Engineer: The target is HigB-1, a bacterial toxin. Its site is mostly helical, with adjoining loops, and mixes charged and nonpolar side chains.

Target sequence: MTTRESRLTLRTTLVSISDMIVSFGDKETEALFRRERVRRVDPRIQPAALRKLRYLDSAATLDDLRIPPGNRLEALKGDRAGQHSIRVNDQWRIVFRWADGNAHDVSVMGYH

Starting minibinder, 65 residues: EKEKEKEKEKEKEKEEEERMIRRLMRRVFPKVARESAHLSPEAFDRLFDELYELFESMVREVMAQ

This is the structural model for those sequences.
């Protein structure tokens, strides 16, 4: 069995697993997820925000996001009905729409 | 031109590596998280980072061959 065959087997096995995050609500959030430097985002929050984005991307179901409890998974109301949020810190959260088993329009934004 | 082509190929390979890592995390981490819900927030974050790094290392080794 060759290394090339191992790579093909790994790729074939993983092709059937869909991505959890399918779209971003803004370019800054997408750039942050791709580990690009984002000048408009406070650099002190970028590592914590990236980790929370990866938590979201690693979830298989919405309920998975209840762990750890510090995520404070919340269904939003009013103008944001149909959206959810998870906490990055006291000032920042990730907001997303959950539809068809995926996260859409994922954005890092402030509470204020 | 050869250098640009090689750089494009390297970037595409890196994107594929990241996609594989993300899919492995989605397959594995939800179960690990449920079994680790008792950890402090700091320990939970450390566990996540270590698992992500483990998958990074594994995927890179497979793809580098």
């Amino acid at each position: 069995m060759t290394t090339r065959e191992s790579r093909l087997t790994l790729r074939t096995t993983l092709v059937s697993i869909s991505d959890m995050i399918v779209s971003f609500g803004d370019k800054e959030t997408e750039a942050l997820f791709r580990r690009e430097r984002v000048r408009r985002v406070d650099p002190r929050i970028q590592p914590a925000a990236l980790r929370k984005l990866r938590y979201l991307d690693s979830a298989a179901t919405l309920d998975d996001l209840r762990i750890p409890p510090g995520n404070r998974l919340e269904a939003l109301k009013g103008d944001r009905a149909g959206q959810h949020s998870i906490r990055v810190n006291d000032q920042w959260r990730i907001v997303f729409r959950w539809a068809d088993g995926n996260a859409h329009d994922v954005s890092v934004m402030g509470y204020h | 031109e050869k250098e640009k082509e090689k750089e494009k190929e390297k970037e595409k390979e890196k994107e594929e590596e990241e996609r594989m890592i993300r899919r492995l995390m989605r397959r594995v981490f939800p179960k690990v998280a449920r079994e680790s819900a008792h950890l402090s927030p700091e320990a939970f974050d450390r566990l996540f980072d270590e698992l992500y790094e483990l998958f990074e290392s594994m995927v890179r080794e497979v793809m580098a061959q």

How do the two meet?

Analyst: The binder lays two helices against the site. Every structure and outcome here is a computed prediction, untested by experiment. Each mutant is compared with the parent, meaning the best design so far.

Engineer: Binder Phe44, in helix 2, rests against target Tyr55, Ile67 and Pro68. Would you call Phe44→Ala a stronger or weaker binder?

Analyst: Much weaker, as predicted. The mutant cannot be placed reliably on the target. Alanine has only a methyl group, so it probably leaves empty the space the ring fills among those three residues.

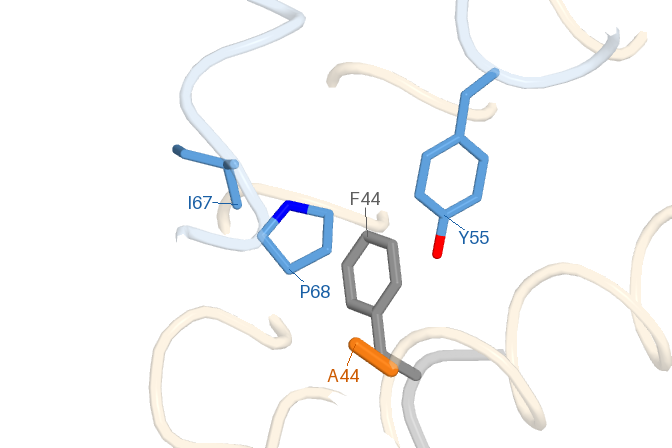
Phe44→Ala, with the old side chain gray, the new one orange, and target Tyr55, Ile67 and Pro68 blue. Here and below, any dashes link polar atoms that lie close in one sampled model; the text follows the consensus of the predictions, so the two can differ.

Engineer: Next door, binder Asp45 lies against target Arg51, forms a salt bridge with it and hydrogen-bonds to Tyr55. Should we expect Asp45→His to improve the binder?

Analyst: No, expect a decline. Histidine touches both target residues and keeps the hydrogen bond, but the salt bridge goes. The missing negative charge is the likely cost.

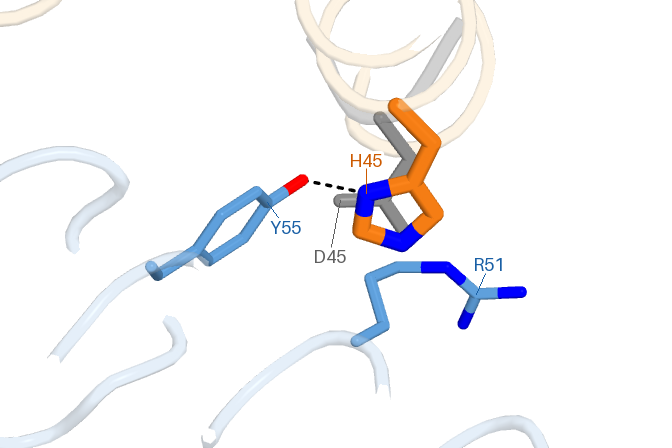
Asp45→His beside target Arg51 and Tyr55.

Engineer: In helix 1, binder Arg22 pairs with target Asp19 and Asp57 and touches Phe33. Is binding preserved, improved or reduced following Arg22→Tyr?

Analyst: Greatly reduced in the prediction, with no trustworthy bound arrangement. A neutral ring presumably cannot replace a flexible, positive side chain serving two carboxylates.

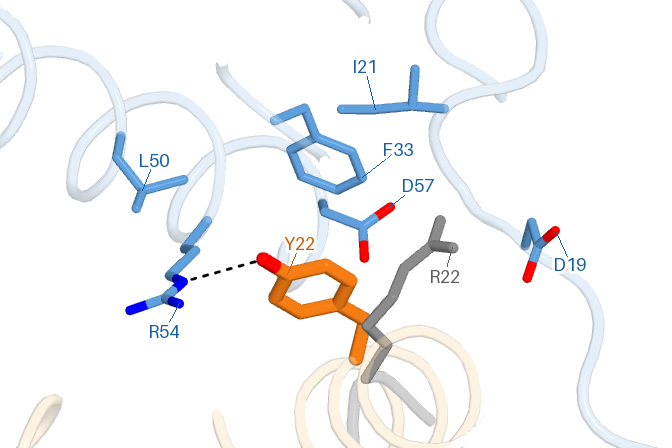
Arg22→Tyr among target residues including Asp19, Phe33 and Asp57.

Engineer: Back to binder Asp45, the partner of target Arg51 and Tyr55. Tighter or looser binding after Asp45→Val?

Analyst: Far looser, by prediction, and the placement is too uncertain to read contacts from. Valine's side chain can form neither the salt bridge nor the hydrogen bond, which may be why it fares worse than histidine.

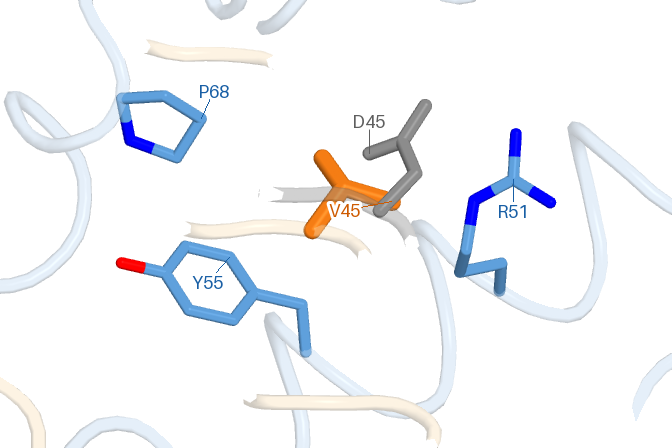
Asp45→Val near target Arg51, Tyr55 and Pro68.

Engineer: Binder Met20, in helix 1, leans on target Arg11 and Leu14. Does Met20→Arg make a stronger or weaker binder?

Analyst: A stronger one is predicted, and it becomes the parent. Yet Arg20 holds no lasting contact with the target. Binder Arg23 also stops packing against target Ile17, and binder Pro30 leaves target Asp64. The contacts do not explain this gain.

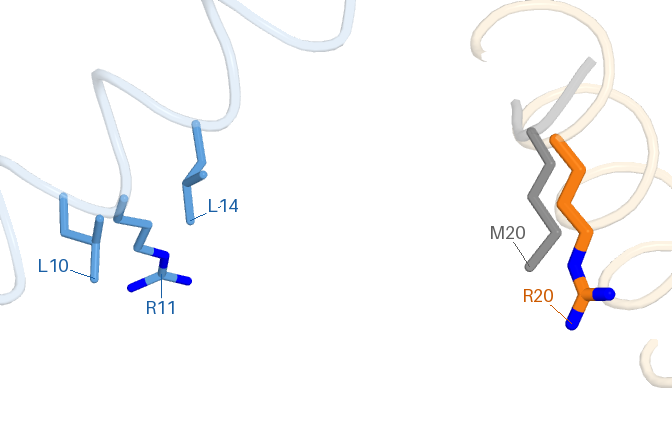
Met20→Arg with target Leu10, Arg11 and Leu14.

Engineer: In this parent, binder Phe48 in helix 2 sits against target Arg51, Arg54 and Tyr55. If we introduce Phe48→Trp, should the binder improve?

Analyst: No, expect a steep decline. Tryptophan keeps target Tyr55 and reaches Ser58, but leaves both arginines. Binder Phe29 gains target Ala59 and Pro68, while target Ile67 trades binder Phe44 for Ala33. The larger ring seems to shift the interface, and the added contacts do not compensate.

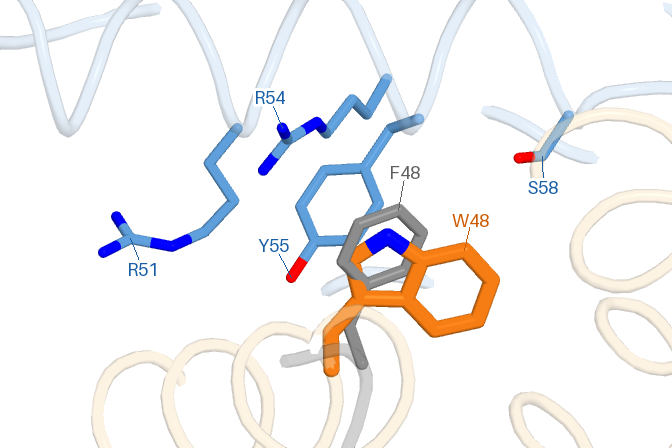
Phe48→Trp with target Arg51, Arg54, Tyr55 and Ser58.

Engineer: Binder Pro41, early in helix 2, has no stable contact with the target. Does Pro41→Asp preserve, improve or reduce binding?

Analyst: It improves predicted binding and joins Arg20 in the parent. Asp41 touches target Pro68 and hydrogen-bonds to the backbone of Gly70. Binder Pro30 regains target Asp64, and binder Ala33 meets target Ile67. A short carboxylate is well suited to accepting a backbone hydrogen bond, and it plausibly anchors this end of the helix.

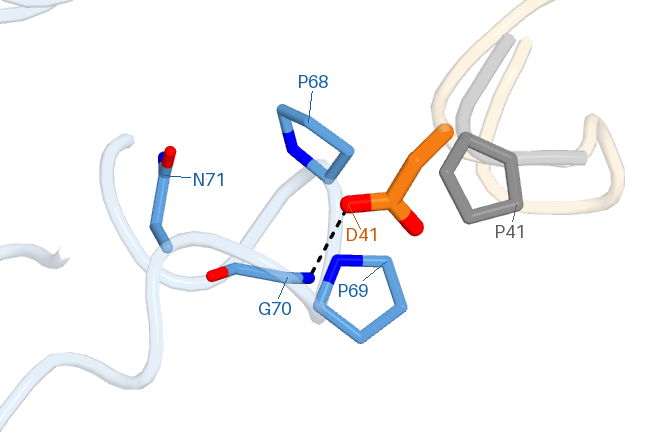
Pro41→Asp beside target Pro68, Pro69, Gly70 and Asn71.

Engineer: Binder Phe44 still nestles among target Tyr55, Ile67 and Pro68. Tighter or looser after Phe44→Thr?

Analyst: Looser, as modelled. Threonine retains only Pro68. Binder Phe29, Ala37 and Phe48 also lose target Ser58, Ile67 and Arg51, respectively. Together with the alanine mutant, this suggests that the patch needs a large nonpolar side chain, which also supports the packing around it.

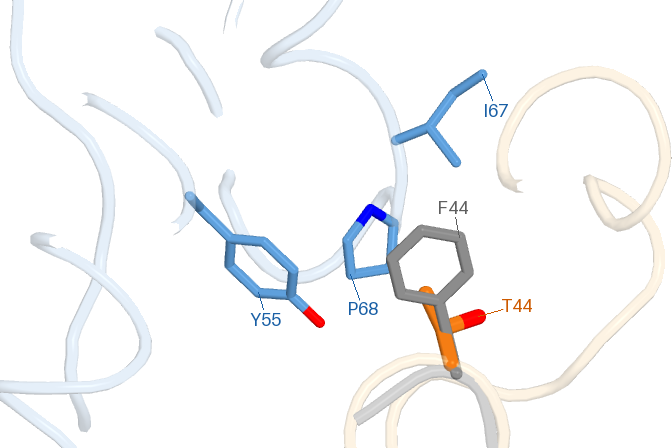
Phe44→Thr with target Tyr55, Ile67 and Pro68.

Engineer: Binder Arg19, in helix 1, only grazes target Ser18. Would you call Arg19→Leu stronger or weaker?

Analyst: Stronger in the prediction, so the parent now carries Leu19, Arg20 and Asp41. Leucine just brushes target Met20. Binder Pro30 gains target Ala60, while binder Arg22 loses its salt bridge to target Asp19. Leucine suits both a helix and a methionine neighbour, but so light a contact is at most a partial explanation.

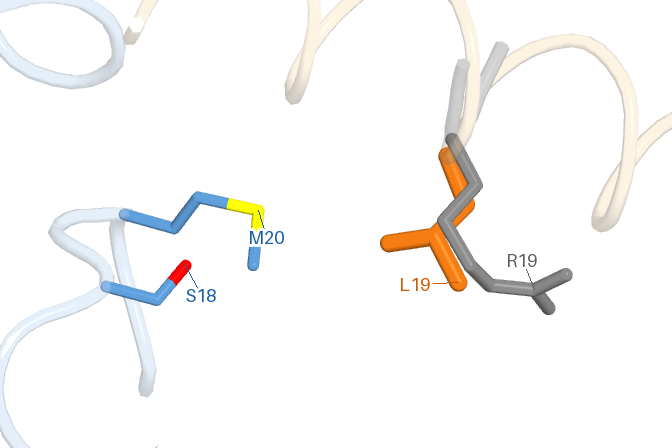
Arg19→Leu near target Ser18 and Met20.

Engineer: Binder Pro30, in helix 1, now rests on target Ala60. Should we expect an improvement from Pro30→Asn?

Analyst: No, expect a large decline, with no dependable docking arrangement. Proline offers a compact nonpolar ring and tends to bend a helix. Asparagine may lose the packing, the shape or both.

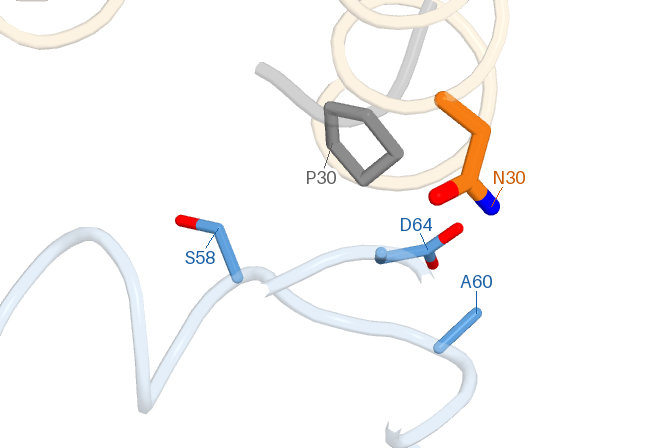
Pro30→Asn with target Ser58, Ala60 and Asp64.

Engineer: Binder Glu56, in helix 2, forms a salt bridge with target Arg35. Is binding preserved, improved or reduced following Glu56→Arg?

Analyst: Predicted binding is roughly preserved, and the parent stays. Arg56 puts positive charge near target Arg35 and Arg54, while binder Glu18 gains a salt bridge to Arg54. Binder Arg22 loses its hydrogen bond to the target's Ile21 backbone and its packing against Asp57. The new pair may offset the losses, or water may soften the repulsion.

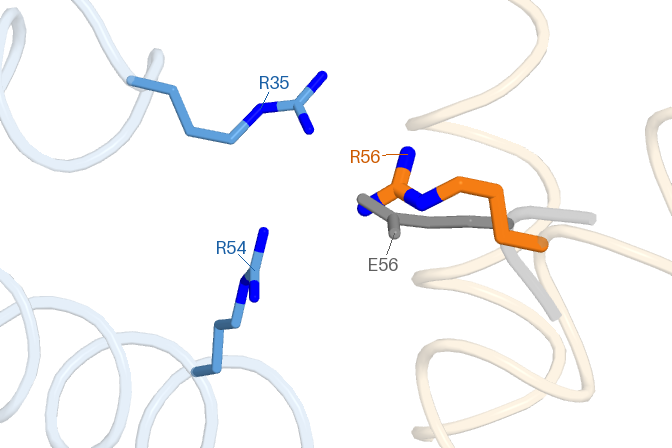
Glu56→Arg near target Arg35 and Arg54.

Engineer: Binder Ala33, in helix 1, touches target Ile67. Tighter or looser after Ala33→Ser?

Analyst: Neither, really, in the prediction, so alanine stays. Serine gives up Ile67 for a hydrogen bond to the backbone of target Asp64, and binder Arg22 loses its packing against target Asp57. It looks like an even trade of small interactions.

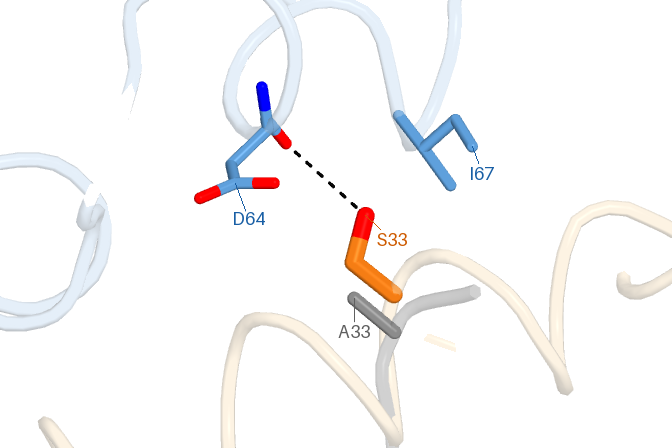
Ala33→Ser beside target Asp64 and Ile67.

Engineer: Binder Arg27, also in helix 1, has no regular partner on the target. Is Arg27→Leu a stronger or weaker binder?

Analyst: Neither; its computed binding is comparable, and the parent is unchanged. Leucine finds no partner either, which probably explains why removing the charge matters so little.

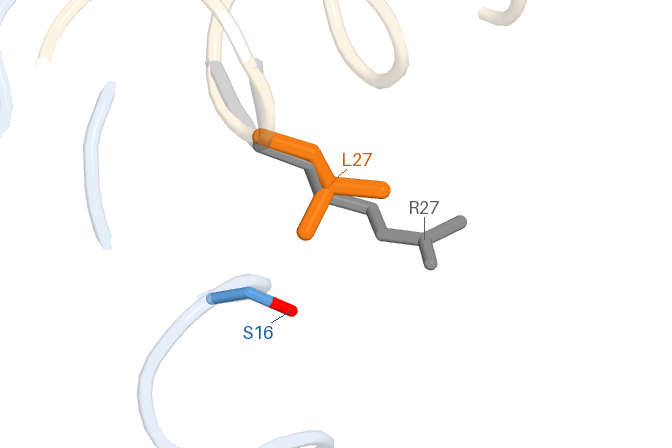
Arg27→Leu with target Ser16.

Engineer: Binder Leu39, in the loop between the helices, makes no sustained target contact. Should Leu39→Gln improve the binder?

Analyst: No, expect a decline. Glutamine does not engage the target either, and binder Pro30 loses target Ala60. The effect appears indirect: leucine may help hold the turn between the helices in a way a polar side chain cannot.

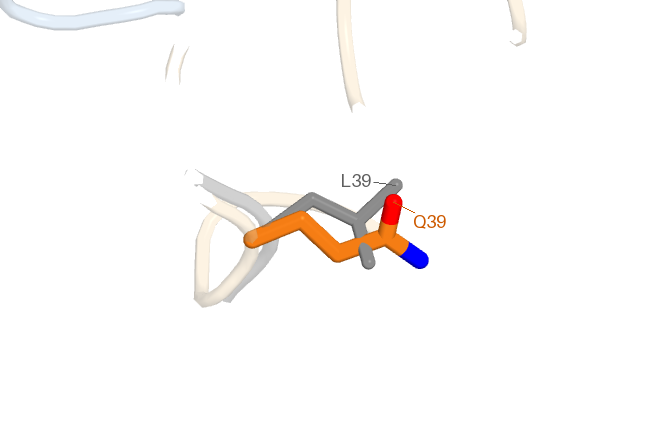
Leu39→Gln, with no target residue close enough to be drawn.

Engineer: Binder Asp45 still has its salt bridge to target Arg51 and its hydrogen bond to Tyr55. Is binding preserved, improved or reduced with Asp45→Ile?

Analyst: Reduced, according to the prediction. Isoleucine touches Arg51 but makes neither polar interaction. Histidine, valine and isoleucine all lack the negative charge, the likeliest common cause of their declines. Valine's larger drop comes from a different parent, so it cannot be compared directly with this one.

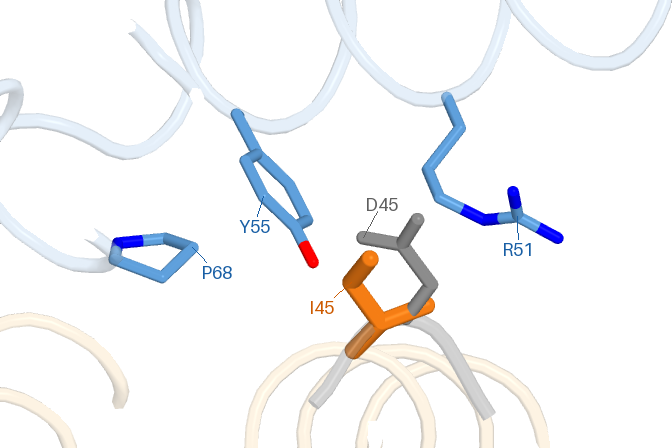
Asp45→Ile near target Arg51, Tyr55 and Pro68.

Engineer: Binder Arg22 now lies against target Met20, Phe33 and Asp57, with a salt bridge to Asp57 and a hydrogen bond to the Ile21 backbone. Tighter or looser after Arg22→Trp?

Analyst: Looser is the expectation. Tryptophan keeps no consistent hold on the target. Binder Leu19 picks up target Val15, and binder Arg26 hydrogen-bonds to the backbone of target Asp19, but both Arg26 and Pro30 lose target Ala60. As with tyrosine, aromatic bulk seems a poor replacement for arginine's charge and reach.

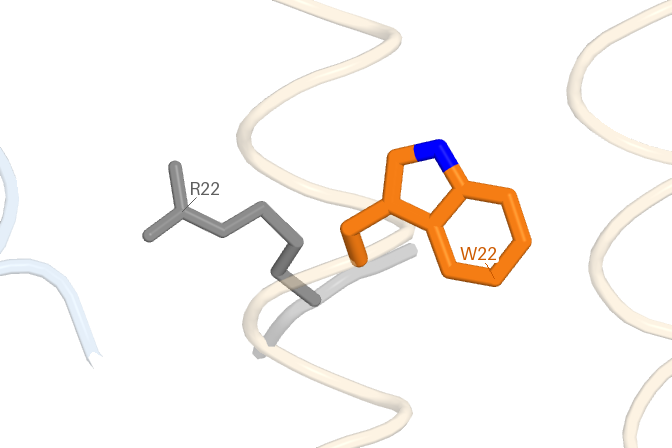
Arg22→Trp, with the old binder laid onto the new pose and no target residue close enough to be drawn.

Engineer: Which design comes out best overall?

Analyst: The one carrying Arg19→Leu/Met20→Arg/Pro41→Asp. It is predicted to bind far better than the start, and its interface is modelled with confidence.

Final sequence: EKEKEKEKEKEKEKEEEELRIRRLMRRVFPKVARESAHLSDEAFDRLFDELYELFESMVREVMAQ

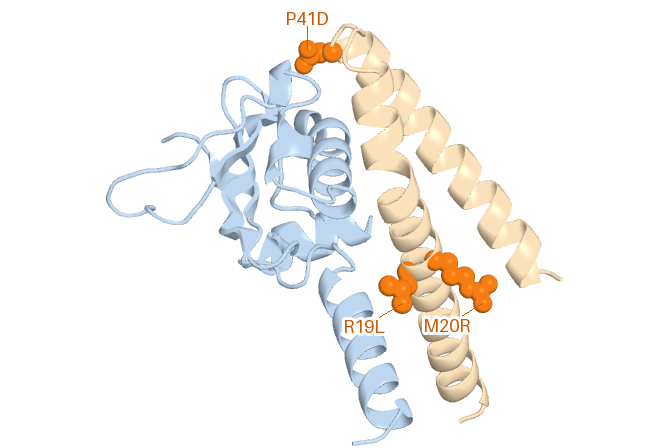
The final complex, with the target pale blue, the binder pale orange and the side chains that differ from the start as orange spheres.

Engineer: What does this target want from a binder?

Analyst: On helix 2, the predictions favor phenylalanine at binder position 44, against target Tyr55, Ile67 and Pro68, and at 48, against target Arg51, Arg54 and Tyr55. They favor aspartate at 45, for target Arg51 and Tyr55, and at 41, for the target's Gly70 backbone. On helix 1, they favor arginine at 22, reaching target Asp57, and proline at 30, against target Ala60. Binder Leu19, Arg20 and Leu39 are also preferred, although direct contacts say little about why.

Binder positions 27, 33 and 56 each tolerate the one substitution tried, without gain. The predictions argue against shrinking Phe44, enlarging Phe48 to tryptophan, removing the charge at 45, putting an aromatic ring at 22, or replacing Pro30 or Leu39 with a polar amide.